The target is the taurine dehydrogenase small subunit: MQQAQLIQLLTDFSTAWNQHDVEKLMACMHPECRFETVAGEDVHGTRIEGLDAVRQAFSNTFKSFPDAQWRNGKHWISDNAEFGISETTFTATTADGGWIEANMVDVFTFKDGKILVKNAFRKNRPVQAIA

The starting nanobody, numbered sequentially along its chain: EVQLVESGGGVVQPGGSLRLSCAASGFTVSNYLMEWVRQAPGKGPEWVSSIFPRTGITLYADSVKGRFTISRDNSKNTLYLQMNSLRPEDTALYYCARGKATDNGIGLIYFDYSSQGTLVTVSS

This is the structural model for those sequences.
Amino acid sequence: MQQAQLIQLLTDFSTAWNQHDVEKLMACMHPECRFETVAGEDVHGTRIEGLDAVRQAFSNTFKSFPDAQWRNGKHWISDNAEFGISETTFTATTADGGWIEANMVDVFTFKDGKILVKNAFRKNRPVQAIA
Amino acid sequence: EVQLVESGGGVVQPGGSLRLSCAASGFTVSNYLMEWVRQAPGKGPEWVSSIFPRTGITLYADSVKGRFTISRDNSKNTLYLQMNSLRPEDTALYYCARGKATDNGIGLIYFDYSSQGTLVTVSS
């Protein structure tokens, strides 16, 4: 897989996130996919494995943050194409009216031209008050 | 003191309509996720609809989509549920709840206050 094709994959994935388009998101995912979330009780956050569980987790993100956006996406693929990075600024309104605005990074691995692992990290910034 | 007081329940024939109200005090309703939840006799709670702070984005359970409308009136600090085309399976105790955010990596939300509920009975 050439780096340009993987950059396009990450660009399409990021676009689908900003469109809240679960079907386009899942089209980018390998059948053996794994999603490691930004927070949870384990060192990896919460680990979600397989297409059905990952689809549900992506859908739940849009239910929890219906105005969520991943802004100013920048994508990078390692020289050997084993890893990819997306750097974004996440924004969302919380259920109690707060504002999340924090930089995040997703670290990716790939298989058969699809995303195998999405490993998410976000700056630990306090939720901002809305005036 | 946070309070949620609901009204508008009653007995209605199938195909009828009701409008539930949930008057809020102690907080501004538009700053919080607000939900309607129902509980039919002998069953657990079932989420019905939500309206989100700031944007006012609304979400509906598949079972009520197209028939129920959640709204709020910020001048009266009141949440509403307009229920149209009512069916016998809509019979339940309906209550409103206020959302509280947790950031657990998958966006779980819990509710810190709820109303006591108003009974809606749909029968011939």
């Amino acid at each position: 897989m050439q780096q340009a094709q993987l950059i396009q994959l990450l660009t399409d994935f990021s676009t689908a996130w900003n469109q809240h388009d679960v079907e386009k998101l899942m089209a980018c995912m390998h059948p053996e996919c794994r999603f490691e979330t930004v927070a949870g009780e384990d060192v990896h956050g919460t680990r979600i494995e397989g297409l059905d569980a990952v689809r549900q987790a992506f859908s739940n993100t849009f239910k929890s943050f219906p105005d969520a956006q991943w802004r100013n996406g920048k994508h990078w693929i390692s020289d050997n194409a084993e890893f990819g990075i997306s750097e974004t600024t996440f924004t969302a309104t919380t259920a109690d009216g707060g504002w999340i605005e924090a930089n995040m990074v997703d670290v990716f691995t790939f298989k058969d031209g699809k995303i195998l692992v999405k490993n998410a990290f976000r700056k630990n910034r306090p939720v901002q008050a809305i005036a | 003191e946070v309070q949620l007081v609901e009204s508008g329940g009653g007995v209605v024939q199938p195909g009828g309509s009701l409008r539930l109200s949930c008057a809020a005090s102690g907080f501004t309703v538009s700053n919080y996720l607000m939900e309607w939840v129902r509980q039919a006799p002998g069953k657990g709670p079932e989420w019905v609809s939500s309206i989100f702070p700031r944007t006012g984005i609304t979400l509906y359970a598949d079972s009520v989509k197209g028939r129920f409308t959640i709204s709020r009136d910020n001048s009266k600090n009141t949440l509403y549920l307009q229920m149209n085309s009512l069916r016998p399976e809509d019979t339940a105790l309906y209550y409103c709840a206020r959302g509280k955010a947790t950031d657990n990596g998958i966006g779980l939300i819990y509710f810190d206050y709820s109303s006591q509920g108003t009974l809606v009975t749909v029968s011939s």

Every structure and binding effect described here is computed, not measured.

Problem: Nanobody Y32 rests against target D96, and nanobody P53 against target A95 and G97. What happens with Y32K and P53Y?

Solution: The mutant is predicted to bind worse, so the starting design remains the parent. No reliable binding mode emerges. Tyrosine may be too bulky for the space proline occupies, though either swap could be responsible.

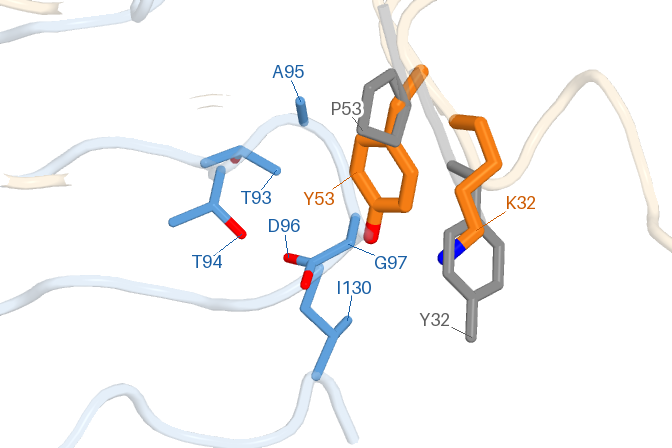
P53Y and Y32K, with old side chains gray, new ones orange, and target T93 to G97 and I130 blue. In every panel, a dashed line is a polar contact in that particular model; the text follows the consensus of the predictions, so the two can differ.

Problem: Nanobody N104 grazes target A39 and G40, while the nanobody's G107 backbone hydrogen-bonds to target S64. How do N104Y and G107L fare?

Solution: They score below the parent and are dropped. The model cannot place this mutant with confidence, perhaps because the loop needs glycine's flexibility at 107.

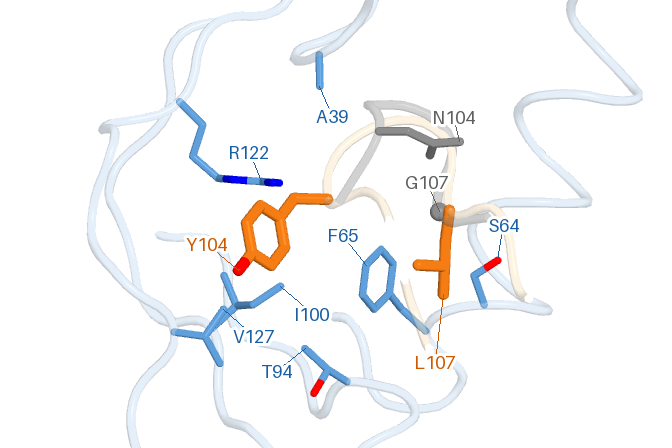
G107L and N104Y, with target A39, S64, F65 and R122.

Problem: Nanobody F52 lies against target S64, P66, T93 and T94. Its neighbor P53 meets target A95 and G97, and nanobody R54 hydrogen-bonds to target T93 and touches W99 and I130. What do F52Y, P53E and R54F do?

Solution: Predicted binding is reduced, and the parent stays. The complex is too uncertain to read, but a charge at 53 or the removal of arginine's hydrogen-bond donors could be costly.

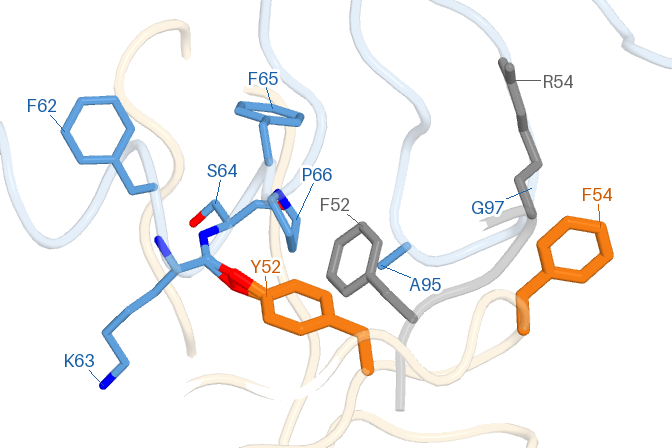
F52Y and R54F, with target S64, P66, A95 and G97.

Problem: Nanobody Y32 touches target D96, while nanobody F52 and P53 together cover target S64, P66, T93 to A95, and G97. What about Y32R, F52W and P53A?

Solution: The mutant is predicted to bind better and becomes the parent. Its R32 still touches target D96, and its A53 makes only light contact. Nanobody W52 keeps phenylalanine's partners, adds target A95 and hydrogen-bonds to the target's T93 backbone. Nanobody R54 moves its hydrogen bond to the backbone of target G97, while nanobody K100 loses its salt bridge to target D96. Tryptophan's ring NH, which phenylalanine lacks, may help, but the three swaps share the credit.

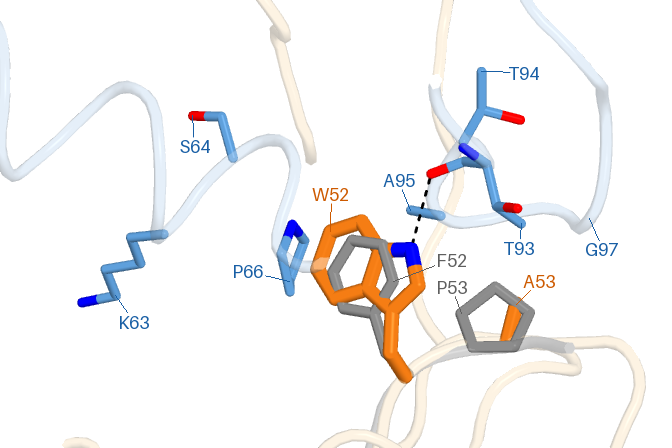
F52W and P53A, with target S64, P66, T93, T94 and A95.

Problem: Nanobody R32 leans on target D96, and nanobody G105 brushes target V38, A39 and R122. How does a mutant with R32L and G105R compare?

Solution: It scores far below the parent and is discarded. No dependable pose appears. The new arginine might be repelled by target R122, and leucine is an unlikely partner for an aspartate.

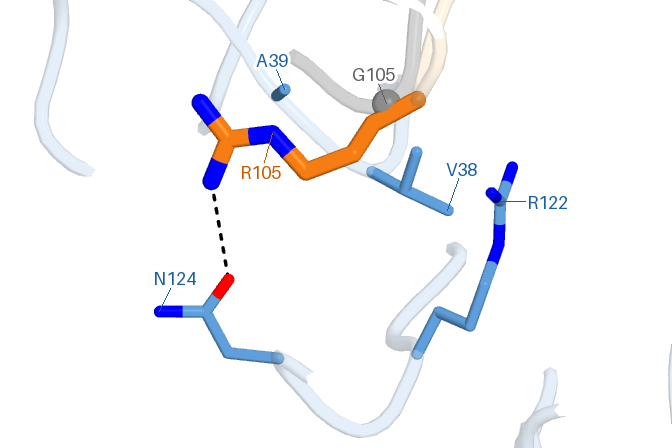
G105R, with target V38, A39, R122 and N124.

Problem: Nanobody R54 hydrogen-bonds to the target's G97 backbone and touches I130, while nanobody G107 now skims target S64 and F65. What follows from R54S and G107T?

Solution: Predicted binding is greatly reduced, so the parent stands. The placement is uncertain. Serine probably cannot match arginine's reach, and branched threonine may strain the loop.

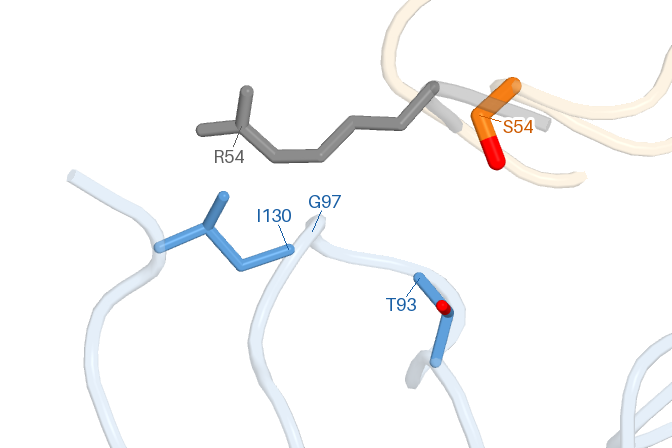
R54S, with target T93, G97 and I130.

Problem: Nanobody R32 contacts target D96, and nanobody W52 spans target S64, P66 and T93 to A95. What is the effect of R32Y with W52M?

Solution: Predicted binding is essentially unchanged, and the parent is retained. Nanobody Y32 touches target D96, and nanobody M52 meets target P66, D67 and T93 without tryptophan's hydrogen bond. New contacts from nanobody L59 and G105 to target P66 and T37, respectively, may compensate. Tryptophan is apparently not the only workable choice.

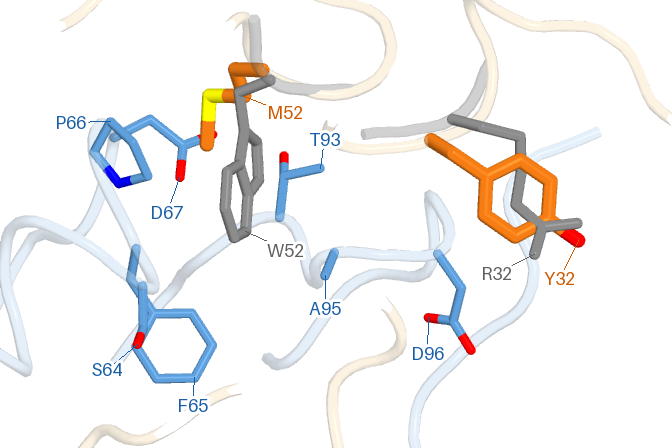
W52M and R32Y, with target P66, D67, T93 and D96.

Problem: Nanobody A53 and T55 lightly touch target T93 and nearby residues, while nanobody I57 sits on target P66 and D67. How do A53I, T55V and I57F perform?

Solution: The mutant underperforms by a wide margin in silico and is set aside. It yields no trustworthy complex. Extra bulk at 53 or 57 may hold the surfaces apart.

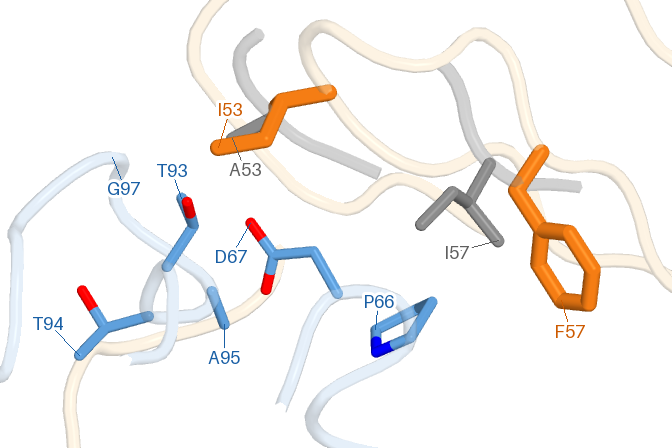
A53I and I57F, with target P66, D67, T93 and A95.

Problem: Nanobody G105 only grazes target V38, A39 and R122, and nanobody Y110 has no lasting target contact. What do G105M and Y110E bring?

Solution: Predicted binding is greatly improved, making this the new parent. Nanobody M105 nestles against target V38 and R122. Its backbone and that of neighboring N104 hydrogen-bond to R122, and N104 also reaches target T94 and V127, although nanobody A101 leaves target A95. Flexible, nonpolar methionine plausibly fills space that glycine leaves empty. Nanobody E110 finds no steady partner, but an indirect contribution remains possible.

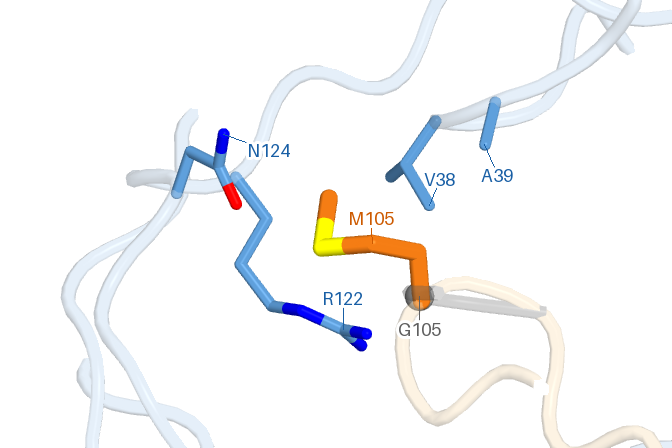
G105M, with target V38, A39, R122 and N124.

Problem: The nanobody's G107 backbone hydrogen-bonds to target S64, and nanobody I109 rests on target A95. What happens with G107Y and I109P?

Solution: The mutant is predicted to bind far worse and is not kept. Its Y107 preserves the hydrogen bond, but its P109 meets target S64 instead of A95, and the nanobody shifts. Nanobody N104 trades target T94 for A39 and T46, while a salt bridge and a hydrogen bond to target D96 disappear. A bulky ring and a rigid proline probably reshape the loop.

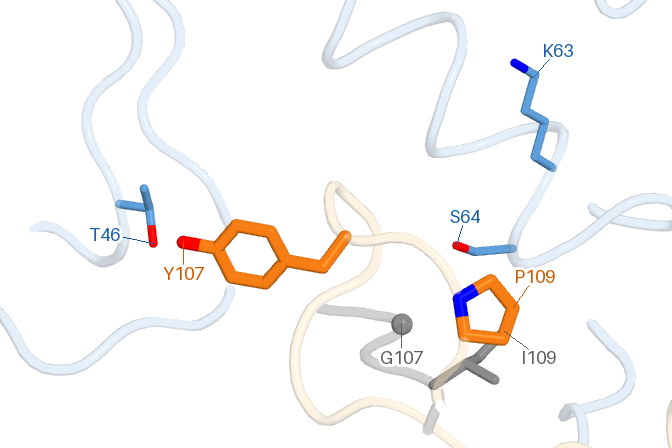
G107Y and I109P, with the parent laid onto the new pose beside target T46, K63 and S64.

Problem: Nanobody W52 and R54 hydrogen-bond to the target backbone at T93 and G97, respectively, and cover the surrounding surface. How do W52N and R54Q fare?

Solution: They are expected to reduce affinity sharply, so the parent stays. No convincing pose is found. Both replacements can form hydrogen bonds but may be too short to cover this surface.

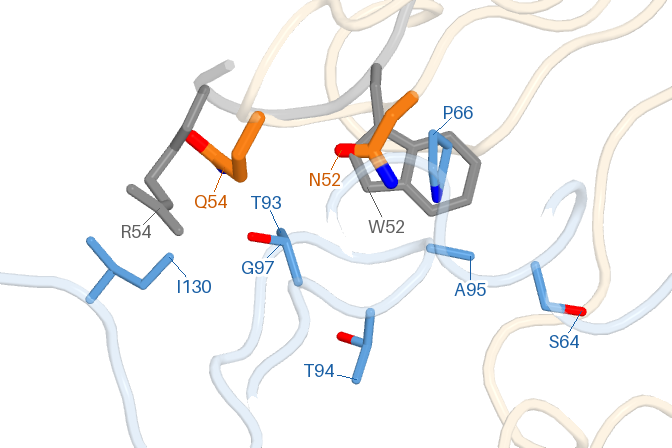
W52N and R54Q, with target P66, T93, G97 and I130.

Problem: The nanobody's A101 backbone hydrogen-bonds to target D96, and nanobody I106 touches target A39. What results from A101T and I106L?

Solution: The mutant outperforms the parent in silico and replaces it. Its T101 keeps the bond to target D96, touches T94 and adds a hydrogen bond to the A95 backbone. Nanobody L106 still meets target A39. Nanobody K100 regains contact with target D96 as nanobody R32 loses its salt bridge there, and nanobody T55 and N104 leave target T93 and T94. Threonine's hydroxyl is a plausible source of the gain, though neither swap is tested alone.

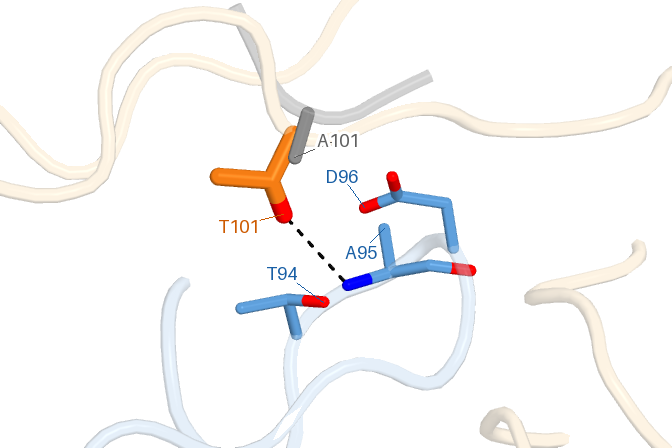
A101T, with target T94, A95 and D96.

Problem: Nanobody N31 pairs backbone to backbone with target G97, and nanobody I109 contacts target A95. What about N31S with I109Y?

Solution: The mutant scores far below the parent and is dropped. Its binding mode is unresolved. Since serine could make the same backbone bond, a poor fit of tyrosine at 109 seems the likelier cause.

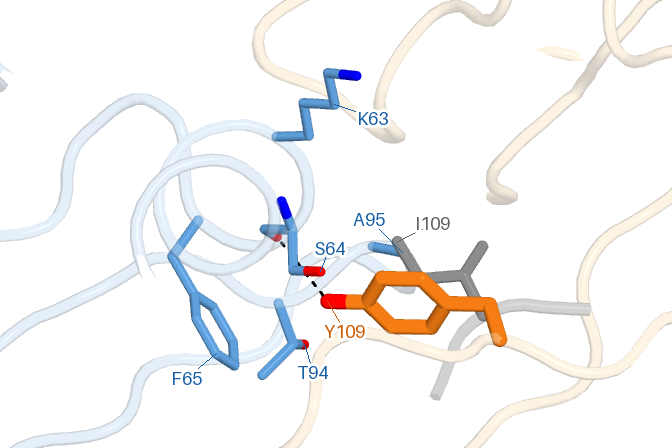
I109Y, with target S64, F65, T94 and A95.

Problem: Nanobody W52 bridges the target segments around P66 and T93, and nanobody T55 touches target D67. How do W52L and T55K compare with the parent?

Solution: Predicted binding is much reduced, and neither swap is kept. Lysine might be expected to pair with target D67, but no reliable structure supports this. Branched leucine may fit less well than a flat ring or flexible methionine, or lysine may crowd the site.

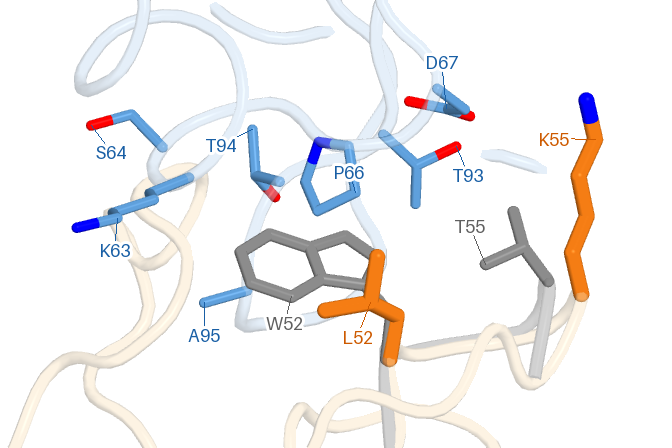
W52L and T55K, with the mutant laid onto the parent's pose beside target P66, D67 and T93.

Problem: Nanobody R54 contacts target G97 and I130, nanobody M105 meets target V38 and R122, and nanobody I109 touches target A95. What do R54S, M105Y and I109L do?

Solution: The mutant underperforms heavily in silico, leaving the parent in place. Without a dependable pose, contacts cannot show which swap is responsible.

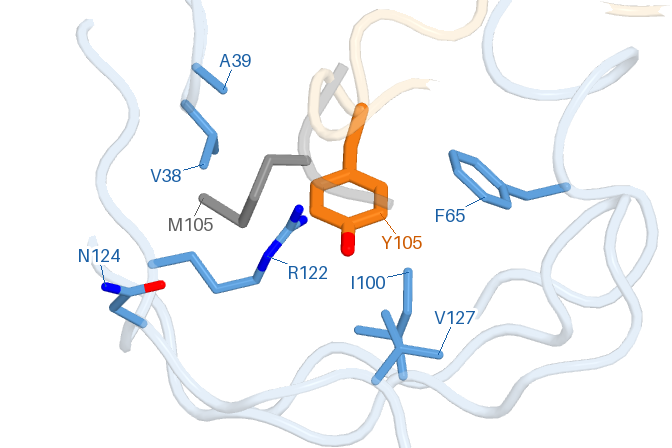
M105Y, with target V38, A39, R122 and N124.

Problem: Nanobody T101 engages target T94 to D96, nanobody N104 meets target I100, R122 and V127, and nanobody L106 touches target A39. What follows from T101N, N104M and L106T?

Solution: The mutant is predicted to bind far worse and is discarded. Its N101 and M104 preserve the hydrogen bonds at those positions, but its T106 only brushes target A39. Nanobody G107 loses its bond to target S64, and nanobody K100 leaves target D96. A looser loop may be the cost, but other contacts are gained, including nanobody R32's salt bridge to D96, so the explanation is incomplete.

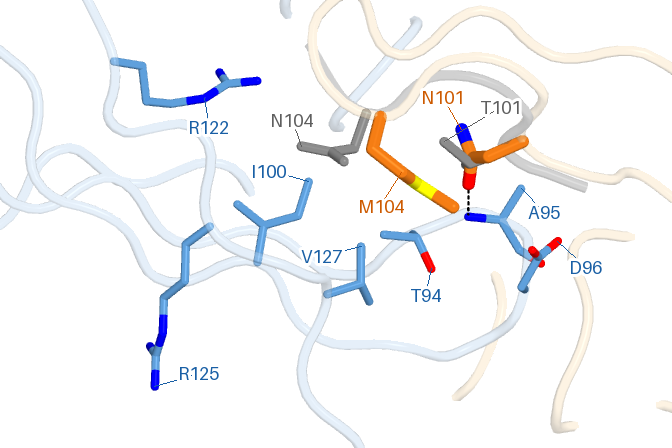
N104M and T101N, with target T94, A95, D96, R122 and V127.

The best design carries Y32R, F52W, P53A, A101T, G105M, I106L and Y110E. It has a confidently modelled interface and is predicted to bind far better than the start: EVQLVESGGGVVQPGGSLRLSCAASGFTVSNRLMEWVRQAPGKGPEWVSSIWARTGITLYADSVKGRFTISRDNSKNTLYLQMNSLRPEDTALYYCARGKTTDNMLGLIEFDYSSQGTLVTVSS

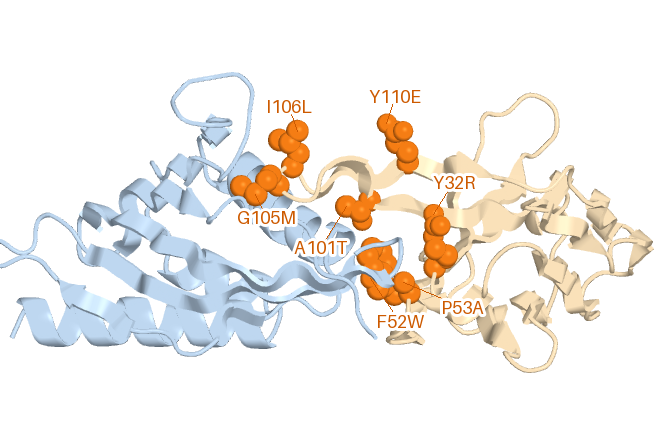
The final complex, with the target pale blue, the nanobody pale orange and side chains that differ from the start as orange spheres.

The predictions favor a binder that grips target T93 to G97 through hydrogen bonds, using the backbones of nanobody N31, L33 and T101 and the side chains of W52, R54 and T101. Nanobody position 52 suits tryptophan, with methionine apparently tolerated, beside a small residue at 53 and arginine at 54. At the patch formed by target V38, A39 and R122, they favor nanobody N104, a flexible nonpolar methionine at 105 and leucine or isoleucine at 106.

They disfavor bulk at nanobody position 53, arginine or tyrosine at 105, and replacement of nanobody R54, G107 or I109. Because every mutant combines swaps, each of these preferences is an inference.